# Fitting a helical minibinder to QueE

The surface the binder covers on 7-carboxy-7-deazaguanine synthase (QueE) from Hyperthermus butylicus is built largely from loops and helices, with a little strand. Its chemistry is mixed, with leucines and prolines lying among arginines, a histidine and acidic side chains.

Target sequence: MSRSARRKTSALNTVLRVVEVFASIQGEGPFTGTYSVFVRLAGCNLRCPFCDTRYAWSLEAGKPLGVEELVEEIARYEPSLVVITGGEPLLQRHPLNSLVEGLESLGLRVQLETNGILPAPARDEQLWRVYHVVSPKDVPVRVPGAKLHPSWVDYARATGRAWFKFLVANEQHVREVAEYVAKLGIPRSRVYIMPLTPEKLDMKELLELHSRIASLAVKWRLNFSPRLHLLVQLP

The starting minibinder has 108 residues and no reliably predicted position on the target.

Starting sequence: GSLEELFEEFLEITYEMLEHIYKAMEAAKRGDEETAKKHIEEALKLSEKLLEIARKAGSPELEKLARHLHETIKEMKEAFEKGDFERAIELMFEIIETVFEIIDIIES

The two are predicted to dock like this:
């Protein structure tokens, strides 16, 4: 068997614990507005109080799916972007690399969402070549144990394929983010601030919050991330 | 043995308490004050159980941490009553930090 055929067979035998697969719009970060398929992986190494997806915390929340089956399901949506999220996707690192290989073989563009506690991809991983939106949870929200692994800054510098996204509620939070990214040497062009949204805001309140955080992004010369899917009432 | 059983019970109750804290924050986030109060009261009861278990285990370190949890949860209840959600978030992080210290002590 050729090397390519052996790699496809290996990917076919790998299993992921998957909570849900669905089509929507990427509502956050540098790819905002892109028609996307979301793959939510089970398991998380954090218990953030503001988490919108608590149902994905337990590894048992995911159904076992074969990587080949998952690739075929994703492909049927004809996505412009595949967003791998969770929980924390890097807890399933080995089969995740196999999924990425399968998706890239079909020419599909992949973005990973991560809390950045586990190390950035190594050069020999399939994950090395995909885009990453890293959401550190040690600032401003200071979730215990949520320290950003330093390799993410090195990875971002070496590849240009990582951005850092922070939940903020007010200007004090934005100041903390600015100090944090300056200390780590993360350039402002790779930093997004995003509204920390309470679960039940009416549309007027949601727009007012977006306006305030966007104004702060301009004031502090940081990129603004909306939560566009909330504004347009998509999953 | 018996000490190991007390530590396992301590961790189980700590996680149950933390689940009530999360549910209180979720309810407060959506404006459901009654549900938030119900869960914060359950968390307070569980923190009292933690203090009792720490004393049975003869651990001054766990007793200090259980007392800190109880006091922090009381402050969170006051924050909910005032509608001070930003303060409640700060107190949630203090609770989470204390839980990691408990884990460090028990798992070391």
């Amino acid at each position: 068997m050729s090397r390519s055929a052996r790699r496809k067979t290996s990917a076919l035998n790998t299993v992921l614990r998957v909570v849900e697969v669905f089509a929507s719009i990427q509502g956050e970060g540098p790819f905002t507005g892109t028609y996307s398929v979301f793959v939510r992986l089970a398991g998380c190494n954090l218990r953030c109080p503001f988490c919108d997806t608590r149902y994905a915390w337990s590894l048992e929340a995911g159904k076992p799916l074969g990587v080949e089956e998952l690739v075929e399901e994703i492909a049927r949506y004809e996505p412009s972007l595949v967003v791998i999220t969770g929980g924390e996707p890097l807890l399933q690192r080995h089969p995740l690399n196999s999924l990425v290989e399968g998706l890239e073989s079909l020419g599909l563009r992949v973005q990973l969402e991560t809390n950045g506690i586990l190390p950035a991809p190594a050069r020999d991983e399939q994950l090395w070549r995909v885009y990453h939106v890293v959401s550190p949870k040690d600032v401003p929200v200071r979730v215990p144990g949520a320290k950003l692994h330093p390799s993410w800054v090195d990875y971002a510098r070496a590849t240009g394929r990582a951005w850092f996204k922070f939940l903020v509620a007010n200007e004090q939070h934005v100041r903390e983010v600015a100090e944090y990214v300056a200390k780590l040497g993360i350039p402002r062009s790779r930093v997004y601030i995003m509204p920390l949204t309470p679960e039940k805001l009416d549309m007027k309140e949601l727009l007012e919050l977006h306006s305030r955080i966007a104004s702060l992004a301009v004031k502090w010369r940081l990129n603004f991330s909306p939560r566009l899917h909330l504004l347009v009432q998509l999953p | 043995g018996s000490l190991e059983e007390l530590f396992e019970e301590f961790l189980e109750i700590t996680y149950e308490m933390l689940e009530h804290i999360y549910k209180a924050m979720e309810a407060a986030k959506r404006g459901d004050e009654e549900t938030a109060k119900k869960h914060i009261e359950e968390a307070l009861k569980l923190s009292e159980k933690l203090l009792e278990i720490a004393r049975k285990a003869g651990s001054p370190e766990l007793e200090k941490l259980a007392r800190h949890l109880h006091e922090t949860i009381k402050e969170m209840k006051e924050a909910f009553e005032k509608g001070d959600f930003e303060r409640a978030i700060e107190l949630m992080f203090e609770i989470i930090e204390t839980v990691f210290e408990i884990i460090d002590i028990i798992e070391s």

Every structure and every effect on binding described here comes from computation, with nothing measured at the bench. Each round makes changes to the parent sequence, meaning the best design so far, and is judged against it.

## Round 1: E19L/F93W

E19L/F93W brings no predicted improvement. Leucine removes a charge from binder helix 1, and tryptophan enlarges an aromatic side chain on helix 4. The binder still finds no definite place on the target, so there are no contacts to interpret, and the starting design remains the parent sequence.

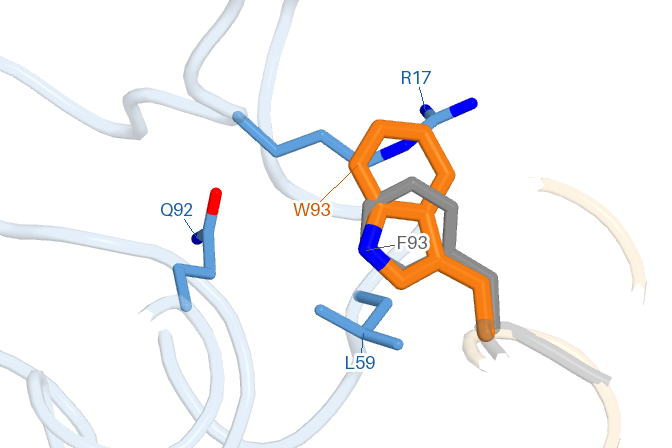
F93W near target Arg17, Leu59 and Gln92, with the old binder overlaid on the new pose; the old side chain is gray, the new one orange and target residues blue. In every panel, a dashed line is a polar contact in that particular model; the text counts only contacts that most of the models share.

## Round 2: E19F/F93W

E19F/F93W fares just as poorly in silico as the start. An aromatic ring at binder position 19 does no more to settle the placement than leucine does, and neither change is kept.

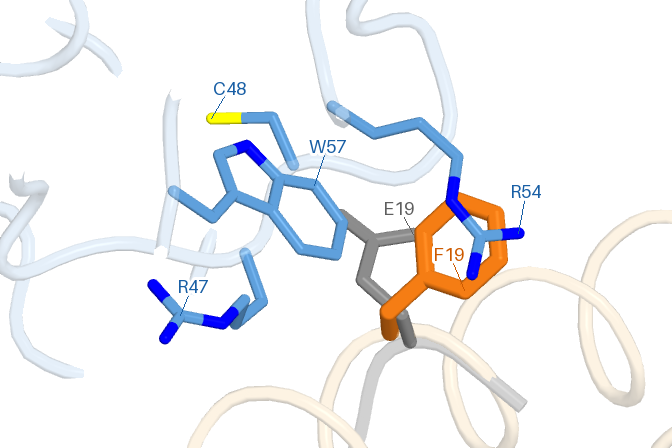
E19F near target Arg47, Cys48, Arg54 and Trp57, with the old binder overlaid on the new pose.

## Round 3: Y22W/K29H

Y22W/K29H is expected neither to help nor to hurt. Both changes lie on helix 1, where they exchange a phenol for a larger indole and a flexible cation for a shorter imidazole. The docking stays uncertain, and the parent sequence stands.

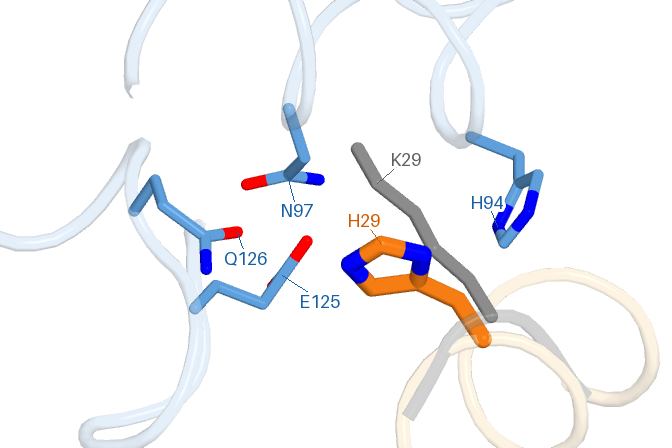
K29H near target His94, Asn97, Glu125 and Gln126, with the old binder superposed on the new pose.

## Round 4: F93W/F100W

With F93W/F100W, the prediction is again as poor as for the start. Two tryptophans give helix 4 more aromatic surface to bury, but no well-defined complex emerges, and the pair is dropped.

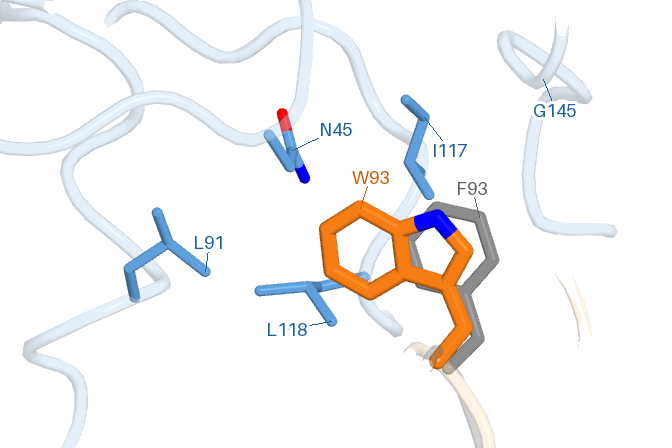
F93W near target Asn45, Leu91, Ile117 and Leu118, with the old binder overlaid on the new pose.

## Round 5: L11Y/F93W

L11Y/F93W produces a large predicted gain and becomes the parent sequence. The binder now has a defined position, with its Trp93 lying against target Val15, Arg17 and Gln92. An indole plausibly suits this patch because its broad face can cover both a small hydrophobic group and the stems of long polar side chains.

Binder Tyr11, on helix 1, makes no consistent contact. Yet F93W has appeared in three earlier pairs without benefit, so the gain belongs to this combination, and the contacts do not explain the part played by position 11.

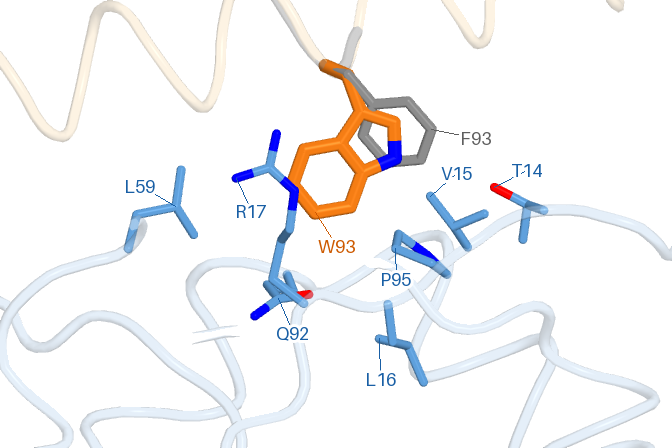
F93W among target Val15, Arg17, Leu59, Gln92 and Pro95, with the old binder superposed on the new pose.

## Round 6: Y11L/E19L/Y22F

Y11L/E19L/Y22F probably underperforms in silico and is not kept. Binder Tyr22 hydrogen-bonds to the backbone of target Leu91 while resting against Arg93 and His94. Phenylalanine fills the same site but lacks the hydroxyl for that bond. Binder Leu19 keeps the glutamate's contact with target Pro119 and adds Arg93, while binder Glu107 loses touch with target Arg47. The missing hydrogen bond is a reasonable suspect, though it is not tested alone.

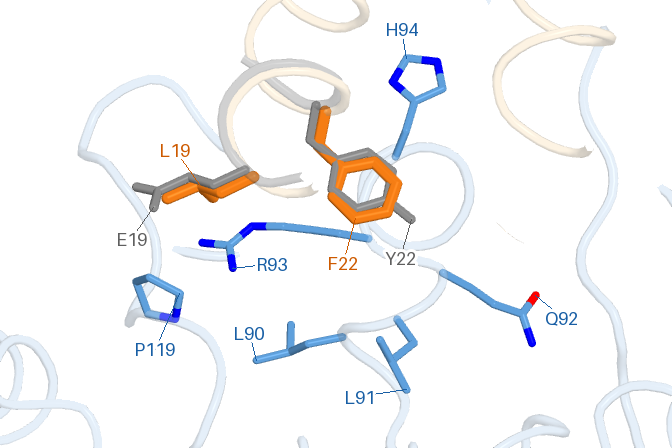
Y22F and E19L beside target Leu91, Arg93, His94 and Pro119.

## Round 7: Y11L/I96L

The Y11L/I96L variant is predicted to bind better, and both changes carry forward. On helix 4, Ile96 only grazes target Leu91, whereas Leu96 sits against it, perhaps because its branch lies farther from the backbone. Binder Tyr22 also closes onto target Leu91, although binder Met92 leaves target Pro95. Position 11 still has no lasting contact, and its return to leucine shows that the modelled complex does not require tyrosine there.

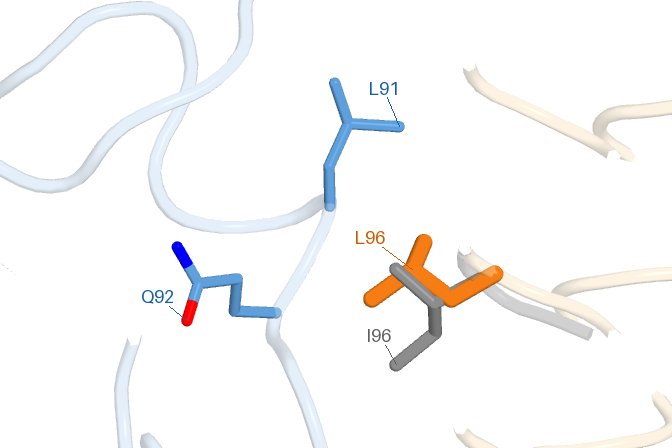
I96L beside target Leu91 and Gln92.

## Round 8: E19W/L96I

E19W/L96I is predicted to destabilize the complex severely. In the parent sequence, binder Glu19 meets target Pro119 and binder Leu96 meets target Leu91; the variant cannot be placed reliably and is discarded. Since Ile96 is compatible with docking in round 5, suspicion falls on the bulky tryptophan at position 19.

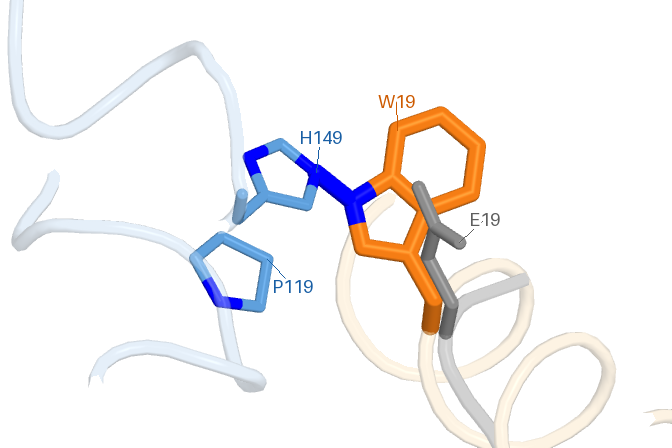
E19W near target Pro119 and His149, with the old binder overlaid on the new pose.

## Round 9: M25L/L96I

M25L/L96I outperforms the parent sequence in silico and replaces it. Leu25 on helix 1 leans on target His94, as methionine does, and the restored Ile96 only brushes target Leu59 and Leu91. Binder Met92 regains target Pro95, while binder Tyr22 loses its packing against target Leu91. This largely undoes the contact shifts of round 7, so the contacts do not explain the gain or establish a preferred isomer at position 96.

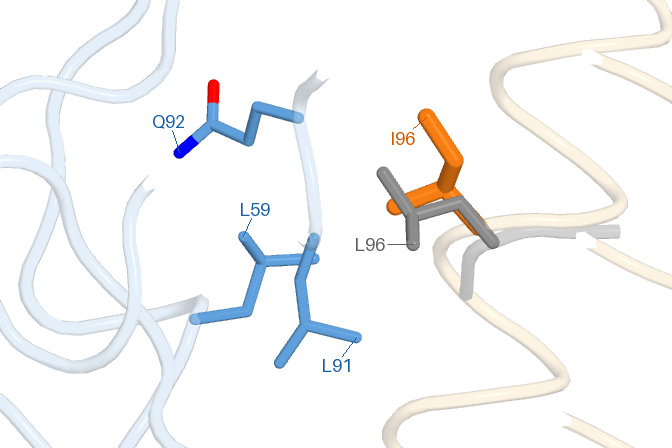
L96I beside target Leu59, Leu91 and Gln92.

## Round 10: E8D/E16D/L25M

E8D/E16D/L25M leaves predicted binding about the same, and the parent sequence stays. Positions 8 and 16 on helix 1 have no persistent partner on the target with either acid, and Met25 takes over the contact with target His94. Binder Tyr15 gains a hydrogen bond to target Asn45, and binder Tyr22 settles against target Leu91 and Gln92, but these additions bring no net benefit.

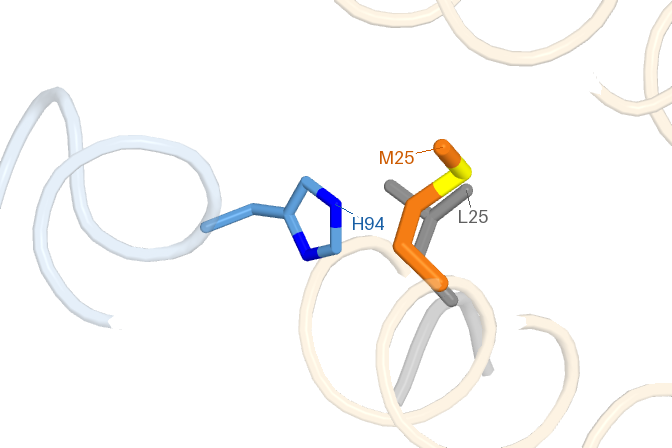
L25M beside target His94.

## Round 11: I96N/F100R

I96N/F100R is expected to hurt badly and is rejected. In the parent sequence, binder Phe100 covers target Gly43, Cys44, Leu59 and Leu91, with binder Ile96 at the edge of the same leucines. With an amide and a charged guanidinium in their place, the binder loses its defined position. The likely reason is the cost of stripping water from polar groups against a largely nonpolar patch.

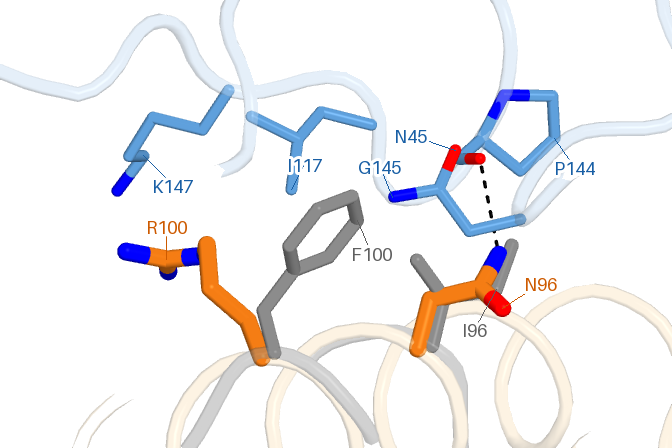
F100R and I96N near target Asn45, Ile117, Pro144 and Lys147, with the old binder superposed on the new pose.

## Round 12: L25M/E26L

L25M/E26L gives a large predicted loss, so neither change is kept. Binder position 25 holds its contact with target His94, but the hydrogen bond from binder Glu26 to that histidine disappears. Leu26 lies instead against target Asp124 and Glu125, whose carboxylates are poor partners for a hydrocarbon. New contacts from binder Trp93 to target Pro95 and from binder Glu107 to target Arg47 do not compensate. Because L25M is tolerated in round 10, E26L is the likelier cause in this setting.

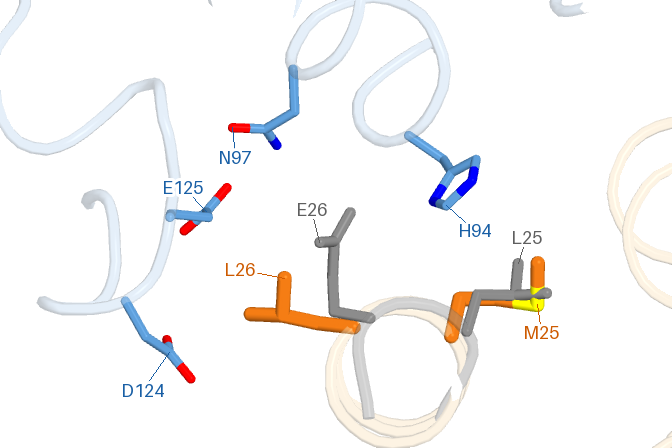
E26L and L25M near target His94, Asn97, Asp124 and Glu125.

## Round 13: L25M/E107Y

L25M/E107Y is predicted to stabilize the complex, and both changes enter the parent sequence. Near the end of helix 4, Glu107 only skims target Asn45, Arg47 and Pro144. Tyr107 lies against target Arg47 and hydrogen-bonds to the backbone of Pro144, a site that seems to suit a ring with a polar tip. Binder Met25 simply keeps the contact with target His94, so the tyrosine is the more plausible source of the gain, although it is not isolated.

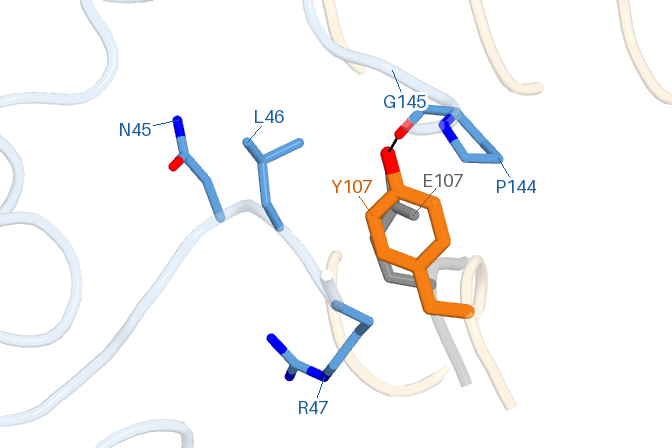
E107Y beside target Asn45, Leu46, Arg47, Pro144 and Gly145.

## Round 14: E19Y/Y107E

With E19Y/Y107E, the design is predicted to bind far worse and is set aside. It gives up both the salt bridge from binder Glu19 to target Arg93 and the hold of binder Tyr107 on target Arg47 and Pro144. No dependable placement remains. Disturbing two separate anchors may be too much, but their shares in the loss cannot be separated.

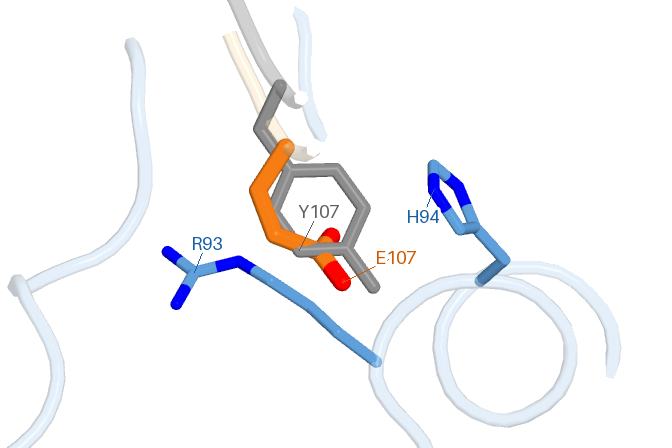
Y107E near target Arg93 and His94, with the old binder overlaid on the new pose.

## Round 15: E19Y/K23R/E26L/F100L/E101R

Together, E19Y/K23R/E26L/F100L/E101R are expected to help, and all five carry forward. On helix 1, Tyr19 replaces the salt bridge to target Arg93 with packing and keeps the contact with Pro119. Binder Arg23 forms a salt bridge with target Asp124, where lysine has no regular partner. Binder Leu26 gives up the hydrogen bond to target His94 and touches that region only lightly.

On helix 4, Leu100 stays against target Gly43 and Leu59, covering less than phenylalanine. Position 101 remains off the target, but arginine there ends an internal salt bridge with binder Lys29. That may free the lysine, which now meets target His94 as binder Tyr22 leaves it. Binder Tyr15 also gains hydrogen bonds to target Asn45, including its backbone.

E19Y and E26L each appear in an earlier large loss, so their effects may depend on context. Retaining Tyr107 and adding Arg23 could offset their costs, but no single change can claim the gain.

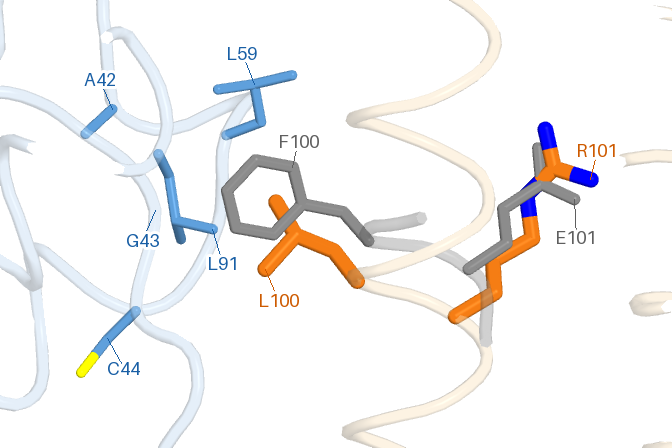
F100L and E101R, with target Gly43, Cys44, Leu59 and Leu91.

## Round 16: E12K

E12K is essentially neutral in silico and is not adopted. Glu12 on helix 1 only grazes target Lys147, and lysine makes no lasting contact, suggesting that charge matters little here. Elsewhere, binder Glu86 gains a salt bridge to target Arg6 and binder Lys29 loses target His94 and Ser98, among other shifts with no net effect.

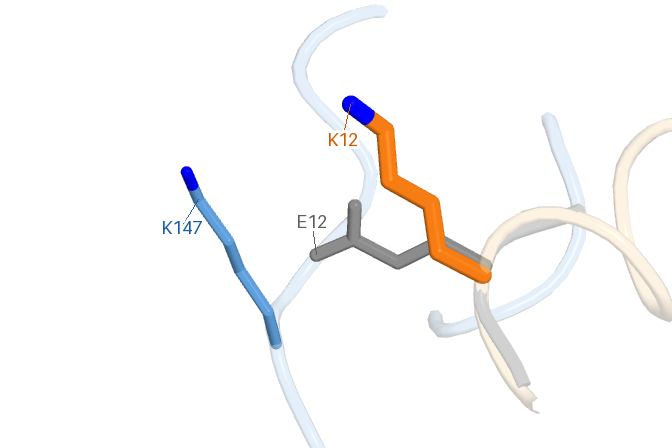
E12K near target Lys147.

## Round 17: F85T

F85T makes little predicted difference, and the parent sequence is retained. Phe85 on helix 4 has just a glancing contact with target His94, and threonine has an equally faint one with target Asn13. Binder Glu86 and Ile89 pick up target Leu12, while binder Tyr22 and Lys29 lose some packing. The ring at position 85 appears dispensable.

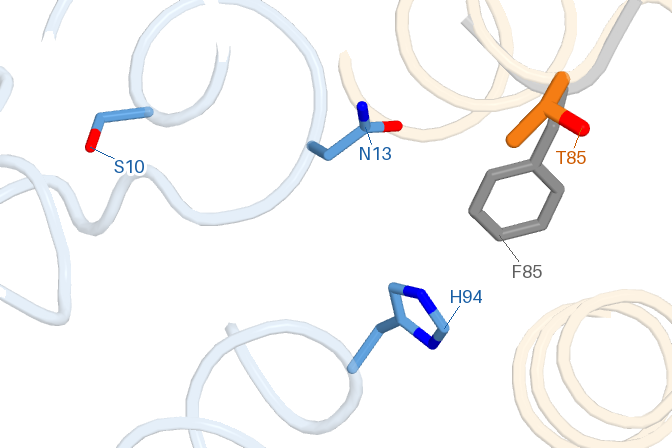
F85T near target Ser10, Asn13 and His94.

## The final design and what the target wants

The best design overall comes from round 15. It carries E19Y/K23R/E26L/F93W/F100L/E101R/E107Y and is predicted to bind far better than the start, through a confidently modelled interface.

Final sequence: GSLEELFEEFLEITYEMLYHIYRAMLAAKRGDEETAKKHIEEALKLSEKLLEIARKAGSPELEKLARHLHETIKEMKEAFEKGDFERAIELMWEIIETVLRIIDIIYS

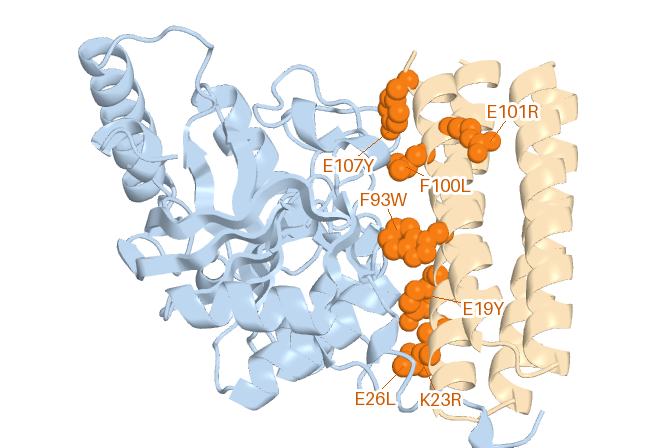
The whole final complex, with the target pale blue, the binder pale orange and side chains that differ from the start as orange spheres.

The predictions favor an interface carried by binder helices 1 and 4. Helix 1 uses tyrosines to combine packing with hydrogen bonding: Tyr15 bonds to target Asn45 and covers Ile117 and Leu118, while Tyr22 bonds to the backbone of target Leu91. Binder position 19 faces target Arg93 and Pro119 with glutamate or, in suitable company, tyrosine. Methionine or leucine at position 25 meets target His94, binder Lys29 reaches target His94 and Ser98, and binder Arg23 and Arg30 pair with target Asp124.

On helix 4, they favor tryptophan at 93 against target Arg17, Leu59, Gln92 and Pro95, with nonpolar side chains at 92, 96 and 100. Binder Ile103, Asp104 and Tyr107 gather around target Arg47, supplying packing and a salt bridge, and the tyrosine also bonds to the backbone of target Pro144.

They disfavor making binder positions 96 and 100 polar together, or removing Glu19 and Tyr107 at once. More tentatively, they argue against tryptophan at 19, losing the Tyr22 hydroxyl, and leucine at 26 without compensating changes. The substitutions tried at positions 8, 12, 16 and 85 offer little predicted benefit.